Tuning a minibinder against an EthD domain-containing protein

An arginine, long and positively charged, sits near a glutamate on a largely helical face of the target, an EthD domain-containing protein from Actinomycetes. A minibinder of 90 residues lies across this face, using its first and third helices. All structures and binding effects described here are computed, and none has been checked by experiment.

Target sequence: MPRQVKLGLIKEPFVTKISIFLTRRADLTHAEFVDYWTQKHNALIASLPAGEVPVRRYVQLLPTNDEIPGVTNAVYDGVAEVWVDDVADAARWFTSDTYTTVVAEDEEKFLDRSQTRFLYTTESPVFG

Starting binder sequence: SSGLTPAEMVKELKKMLKALIKKVRKAVQSGNVTEKDVKEVARMLKEILKLIKEVRASPGATKEQKRFVNFIEGMAKMQFQALLAAKASQ

The predicted pose of the binder on its target:
Amino acid sequence: MPRQVKLGLIKEPFVTKISIFLTRRADLTHAEFVDYWTQKHNALIASLPAGEVPVRRYVQLLPTNDEIPGVTNAVYDGVAEVWVDDVADAARWFTSDTYTTVVAEDEEKFLDRSQTRFLYTTESPVFG
Amino acid sequence: SSGLTPAEMVKELKKMLKALIKKVRKAVQSGNVTEKDVKEVARMLKEILKLIKEVRASPGATKEQKRFVNFIEGMAKMQFQALLAAKASQ
């Protein structure tokens, strides 16, 4: 019996996963983007007060060079995936003073913000 | 057209972006984003985009100024999307 209901409440299906598709600045290589994003930017995020970023989980997805013949691959340098209890919490974060002044300025060092794309989802498990 | 230099237009854009961010933050933090809020921020975004086009069309705009208006555009659009997301979730 999976213990998905660890608090006696069944709210886990309402957790929103936000996929944030990232493109590097034109003057960086992919390797330079990954290095800054996973090292310097992560250190900045880790320096913030506990709970400041309102996410249950944050995962950085790093593209591989894998191909399937005949399949067109998306062209992004990375995907930030965050799980939030409520999209409103993410909206409050992205409009917060800390994000708009500290974090966003750091993102300008490696991101082309004009190409960033957000996708808001809930999970519909099929198997596994 | 404005008669402003690119530097003056960028300074005005910073002010406009700051005002837009503050308006969005207040609406989102209230927990009750209204259609009036959406319409007002949309108007503010349109004014920002209009001035950005003027900077981009200016032959005197430096590469740094053009890069900075790209940042302003991205931030303003992201703030508007955050407002819409907050409204949809309430």

At the start, binder helix 1 meets the target between A91 and T100, while helix 3 runs from target R25, past that arginine, R113, to A91. Each variant is made from the best design so far, the incumbent, and compared with it. Mutations always refer to the binder.

The first variant, R67F/F71D, changes helix 3, where binder R67 lies near the like charge of target R25 and F71 rests against target E108 and R113. It is predicted to bind far better and becomes the incumbent. F67 now leans on target R25, and D71 forms a salt bridge with R113, although it also sits near the negative E108. Removing a repulsion and adding a charge pair could both help, and this variant alone cannot divide the credit.

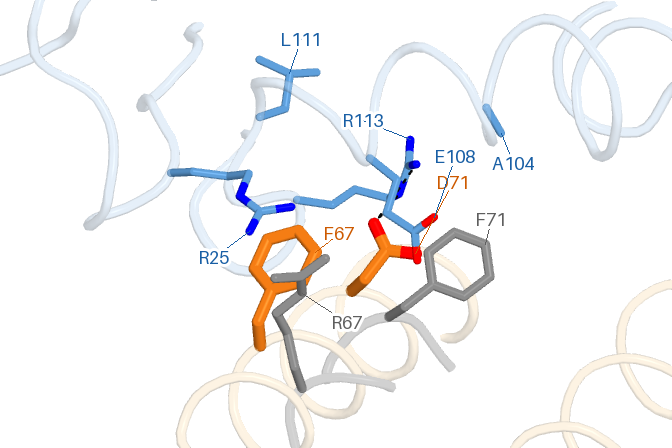
R67F and F71D are shown with target R25, E108 and R113, with old side chains in gray, new ones in orange and target residues in blue. Throughout, dashed lines are the polar contacts of just the one model drawn; some don't hold up in repeat predictions, and the text doesn't count them.

In V28L/N70K, the residues replaced are V28 on helix 1, which touches target R92, and N70 on helix 3, which touches target S114. The variant scores far below the incumbent. L28 reaches target A91 as well as R92, and K70 pairs with target D112, but binder R25 loses its hold on target D97 and T100, and binder M75 leaves R113. The longer side chains may gain their contacts at the expense of more valuable ones nearby.

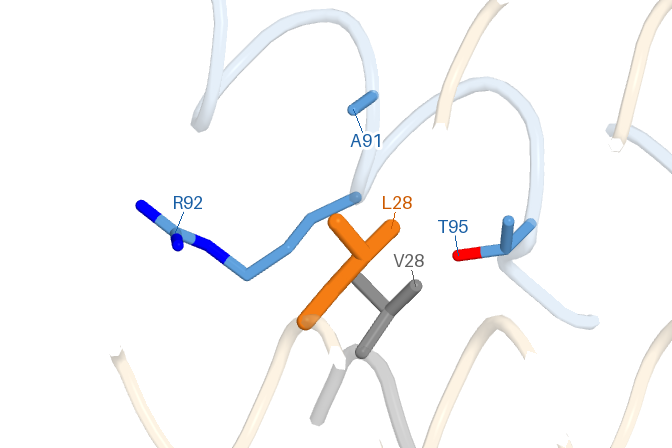
V28L is shown with target A91, R92 and T95.

V24A shortens a helix 1 residue that rests on target T95. It is predicted to bind better and is carried forward. The alanine only grazes T95, but binder R25 and V28 now settle against that threonine, and binder Q29 makes a hydrogen bond to the backbone of target R92. A smaller side chain probably lets the helix seat more closely, so that its neighbors do more.

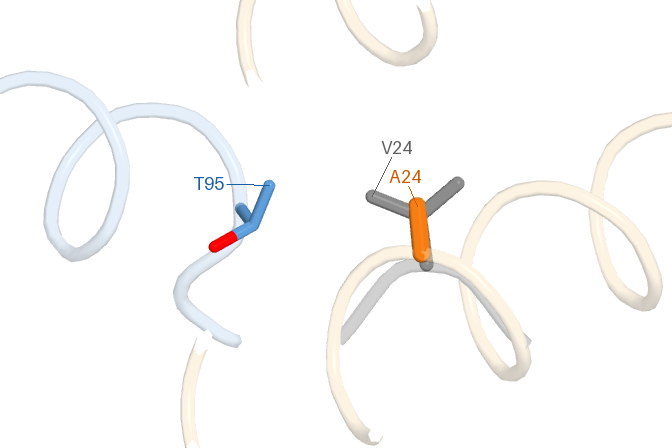
V24A is shown beside target T95.

D71F restores the starting phenylalanine in place of the aspartate that contacts target E108 and pairs with R113. This is expected to hurt greatly, and D71 stays. The ring still touches E108 but offers R113 no charge partner. Because only position 71 changes, the comparison shows that the aspartate matters in its own right, most likely through the salt bridge.

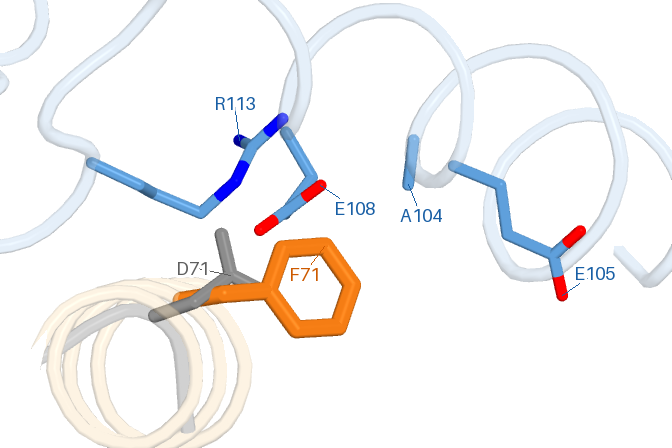
D71F is shown with target A104, E105, E108 and R113.

R25A/N70D alters both contacting helices. Binder R25 has hydrogen bonds to target T100 and the backbone of T95, plus a salt bridge with D97, while N70 touches target S114. The variant is predicted to bind far worse. It cannot be placed reliably on the target, so there are no new contacts to read. Losing the arginine's polar network is a plausible cause, though an aspartate near target D112 could also be unfavorable.

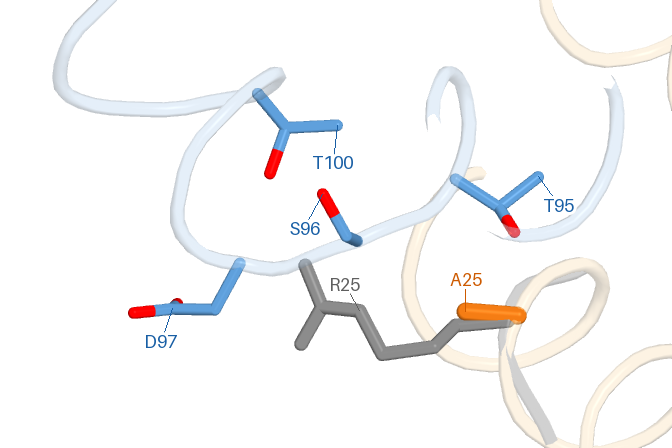
R25A is shown with target T95, S96, D97 and T100, with the variant laid onto the incumbent's pose.

F67Y adds a hydroxyl to the ring lying against target R25. The variant scores level with the incumbent, which keeps F67. Tyrosine holds the same contact and also reaches target D27. The aromatic ring common to both residues seems to be what suits this loop, since a flat ring can lie along an arginine side chain.

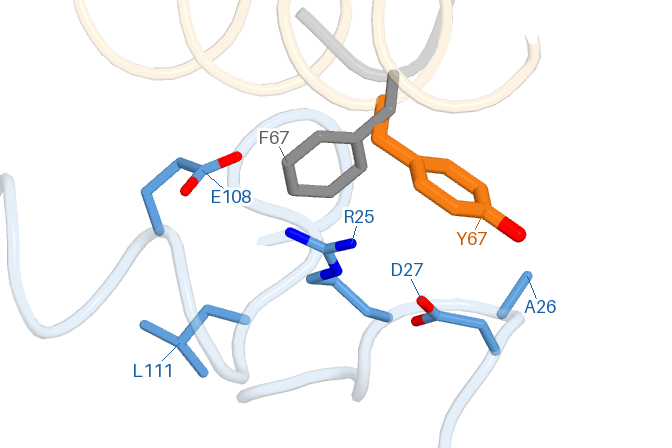
F67Y is shown with target R25, A26 and D27.

A85I enlarges a residue near the end of helix 3 that only brushes target V87. The mutation is expected to help, and it joins the incumbent. Isoleucine fits against both V87 and target Y120, a strand residue. The likely gain is the burial of nonpolar surface that a methyl group is too short to cover.

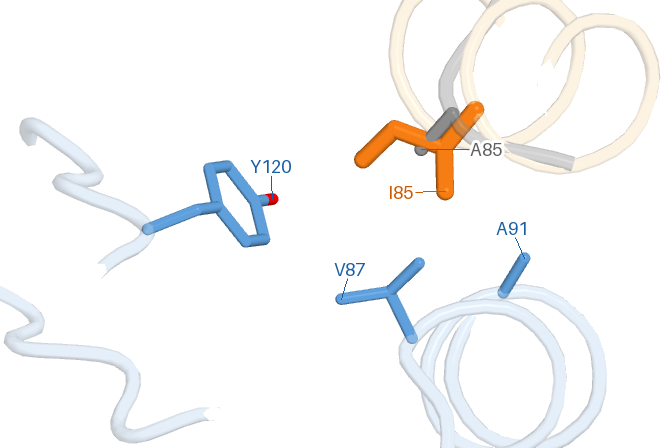
A85I is shown with target V87, A91 and Y120.

R25N/A86K replaces the binder arginine bonded to target T95, D97 and T100, along with a helix 3 alanine at the edge of target A91. It scores far below the incumbent. The binder shifts on the target, neither new residue finds a lasting contact, and binder D71 no longer nestles against R113. Asparagine is polar, but probably too short to stand in for arginine, and it lacks the charge. The added lysine may share the blame.

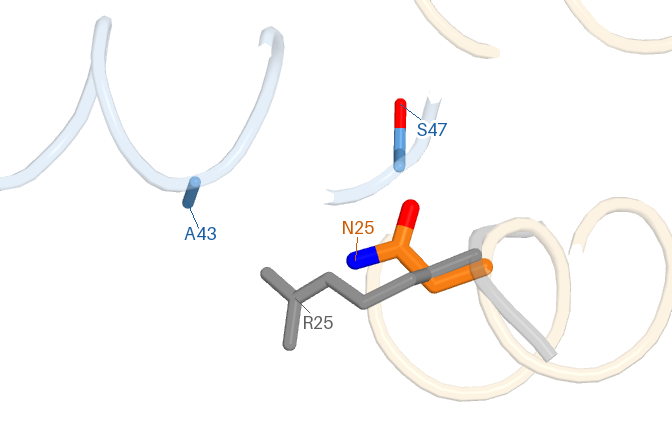
R25N is shown with target A43 and S47, with the old binder laid onto the new pose.

A82K puts a lysine on helix 3 where alanine sits against target A91. Predicted binding is far worse, and the model settles on no trustworthy arrangement of the complex. Two facing alanines suggest a close approach, with little room for a long side chain or for the water that its charge needs.

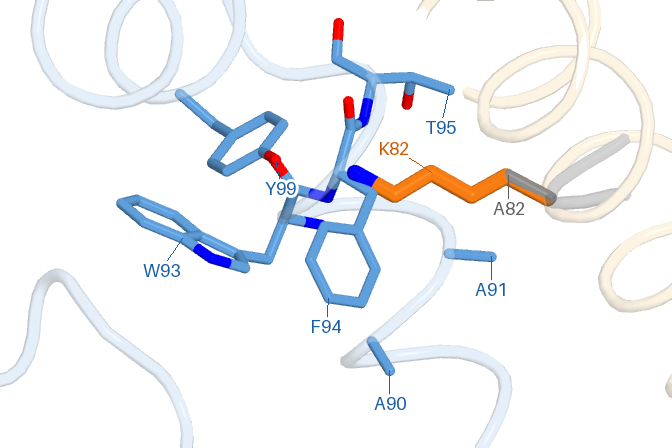
A82K is shown with target A91, F94, T95 and Y99, with the variant laid onto the incumbent's pose.

A82S gives that same alanine, facing target A91, a hydroxyl group. Predicted binding is about unchanged, so A82 remains. Serine preserves the contact with A91. Taken with the lysine result, this suggests that the position accepts some polarity provided the side chain stays small.

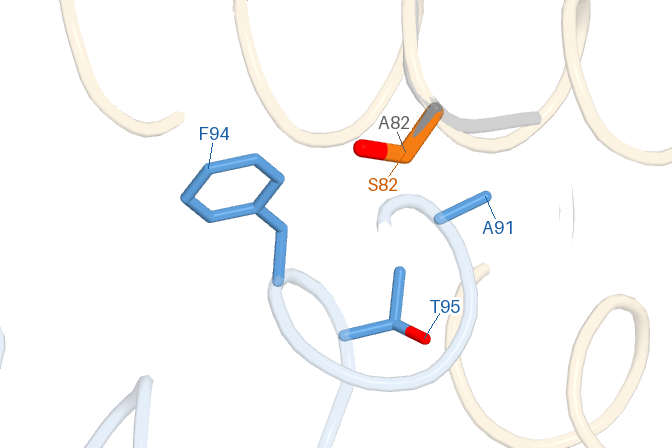
A82S is shown with target A91, F94 and T95.

Q81N/I85V trims two helix 3 residues: Q81, which skims target F118, and I85, which rests on target V87 and Y120. The variant scores about even with the incumbent and is not adopted. N81 has no consistent partner, V85 keeps the contacts of isoleucine, and binder E73 comes against target S114. A branched nonpolar residue of either size appears sufficient at position 85, and Q81 seems to contribute little.

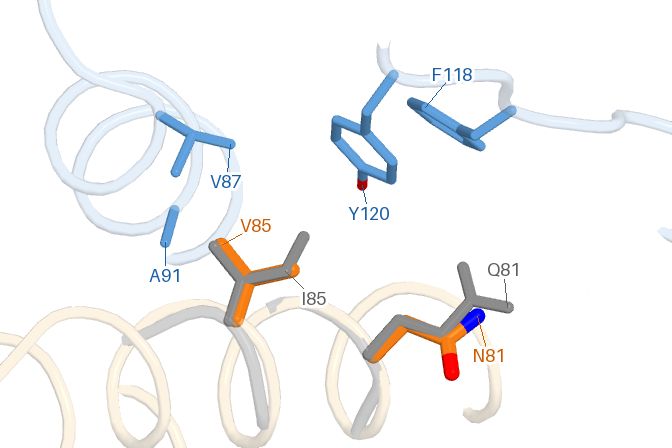
Q81N and I85V are shown with target V87, A91, F118 and Y120.

E73D shortens an acidic residue of helix 3 that has only a glancing contact with target S114. It is expected to make little difference, and E73 is retained. The aspartate sits against S114, and binder M75 picks up target A104. These added contacts bring no predicted benefit, a reminder that touching more of the target is not always a gain.

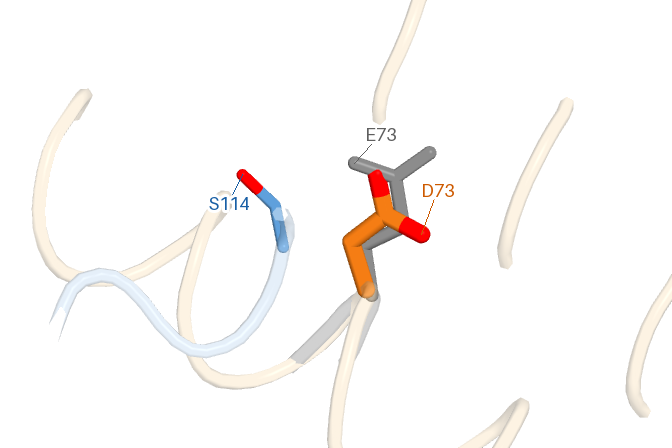
E73D is shown beside target S114.

V28Y/Q79Y introduces a tyrosine on each contacting helix. Binder V28 lies against target A91, R92 and T95, while Q79 touches T95 and makes a hydrogen bond to the backbone of target F94. The pair is predicted to bind far worse, and no dependable pose emerges. Large rings may crowd the closely fitted region around T95, and the glutamine's hydrogen bond is presumably lost, but the effects cannot be separated.

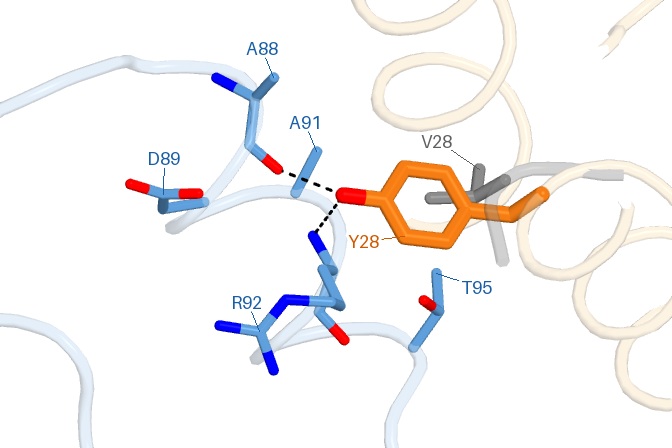
V28Y is shown with target A88, A91, R92 and T95.

M75G removes the helix 3 side chain that lies against target Y99 and R113. The variant scores on a par with the incumbent, which keeps its methionine. Glycine hardly reaches R113, binder D71 loses its snug fit against that residue, and binder E73 gains target S114. The contacts do not explain why so large a deletion is tolerated, but the methionine appears dispensable.

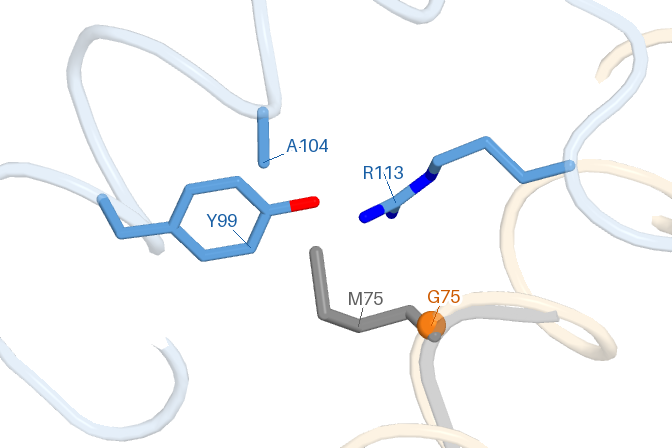
M75G is shown with target Y99, A104 and R113.

M75I exchanges the same methionine, with its contacts to target Y99 and R113, for a branched residue. This is expected to hurt badly. Isoleucine retains only R113, and over on helix 1, binder R25 loses its hydrogen bonds to target T95 and T100 and its close fit against D97. Since glycine is tolerated, losing Y99 is an unlikely explanation. More probably, branching next to the backbone puts bulk where flexible methionine has none and disturbs how the binder sits.

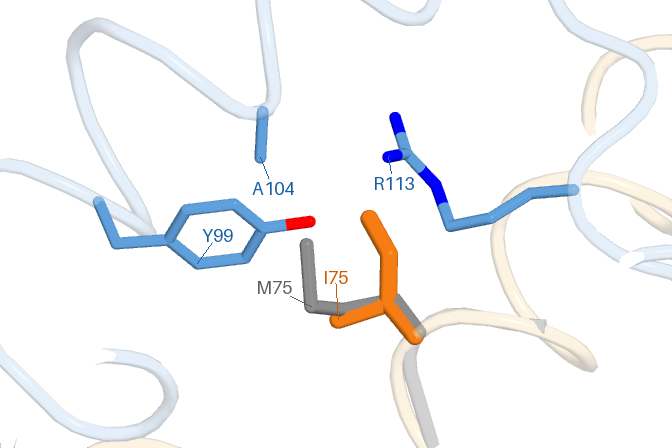
M75I is shown with target Y99, A104 and R113.

F67I/N70S changes helix 3 where it faces the target's loops. In the incumbent, F67 covers target R25, A26 and D27, and N70 touches target D112 and S114, with a hydrogen bond between its backbone and that of S114. The variant scores below the incumbent. Both new residues make only faint contact, and binder D71 now lies near the like charge of E108. The smaller side chains probably cover these loops less well, though either mutation could be responsible.

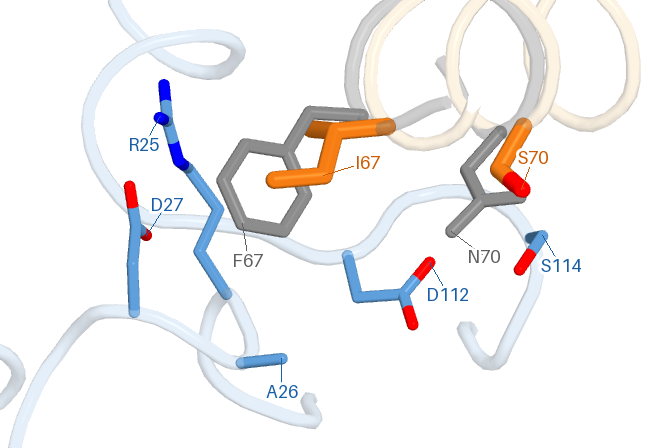
F67I and N70S are shown with target R25, A26, D27, D112 and S114.

D71L puts a nonpolar residue of similar shape in place of the aspartate that touches target E108 and pairs with R113. It is predicted to bind worse. Leucine contacts only E108, and the binder also loses the contact of F67 with target D27, that of M75 with target Y99, and the backbone hydrogen bond at N70. As with phenylalanine, hydrophobic contact seems unable to replace the salt bridge.

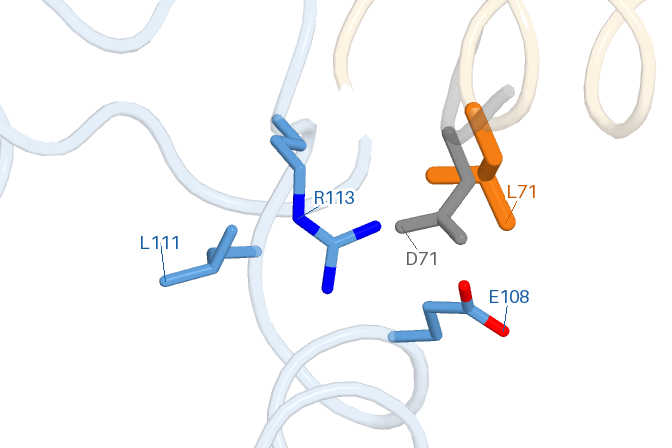
D71L is shown with target E108, L111 and R113.

The best design overall is V24A/R67F/F71D/A85I. It is predicted to bind far better than the start, and its interface is modeled with confidence.

Final binder sequence: SSGLTPAEMVKELKKMLKALIKKARKAVQSGNVTEKDVKEVARMLKEILKLIKEVRASPGATKEQKFFVNDIEGMAKMQFQALLIAKASQ

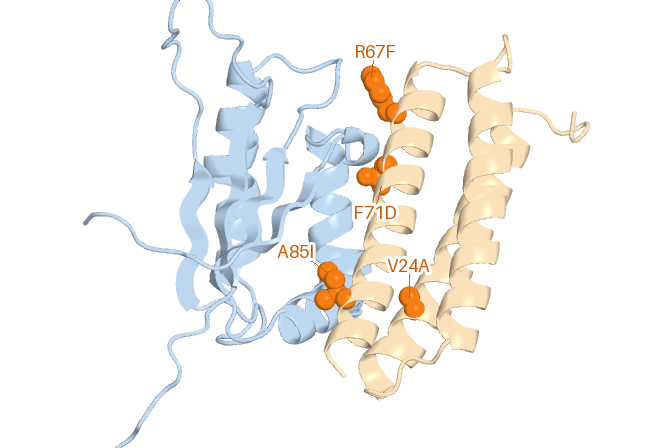
The whole final complex is shown with the target in pale blue, the binder in pale orange and the side chains of V24A, R67F, F71D and A85I as orange spheres.

On binder helix 3, the predictions favor an aspartate at 71 to pair with target R113, an aromatic ring at 67 to lie along target R25, and isoleucine or valine at 85 to cover target V87 and Y120. Between these, the best design keeps N70 against target D112 and S114, M78 against target F94, Y99 and F118, and Q79 bonded to the backbone of F94, though none of them is varied alone. On helix 1, the predictions favor alanine at 24, valine at 28 and an arginine at 25 that ties into target T95, D97 and T100, with the evidence for the last two coming from paired mutations.

What the predictions disfavor is a hydrophobic residue at binder position 71, isoleucine at 75, and a long charged side chain at 82, where alanine or serine fits. A positive charge facing target R25 and extra bulk around target A91 and T95 also look best avoided.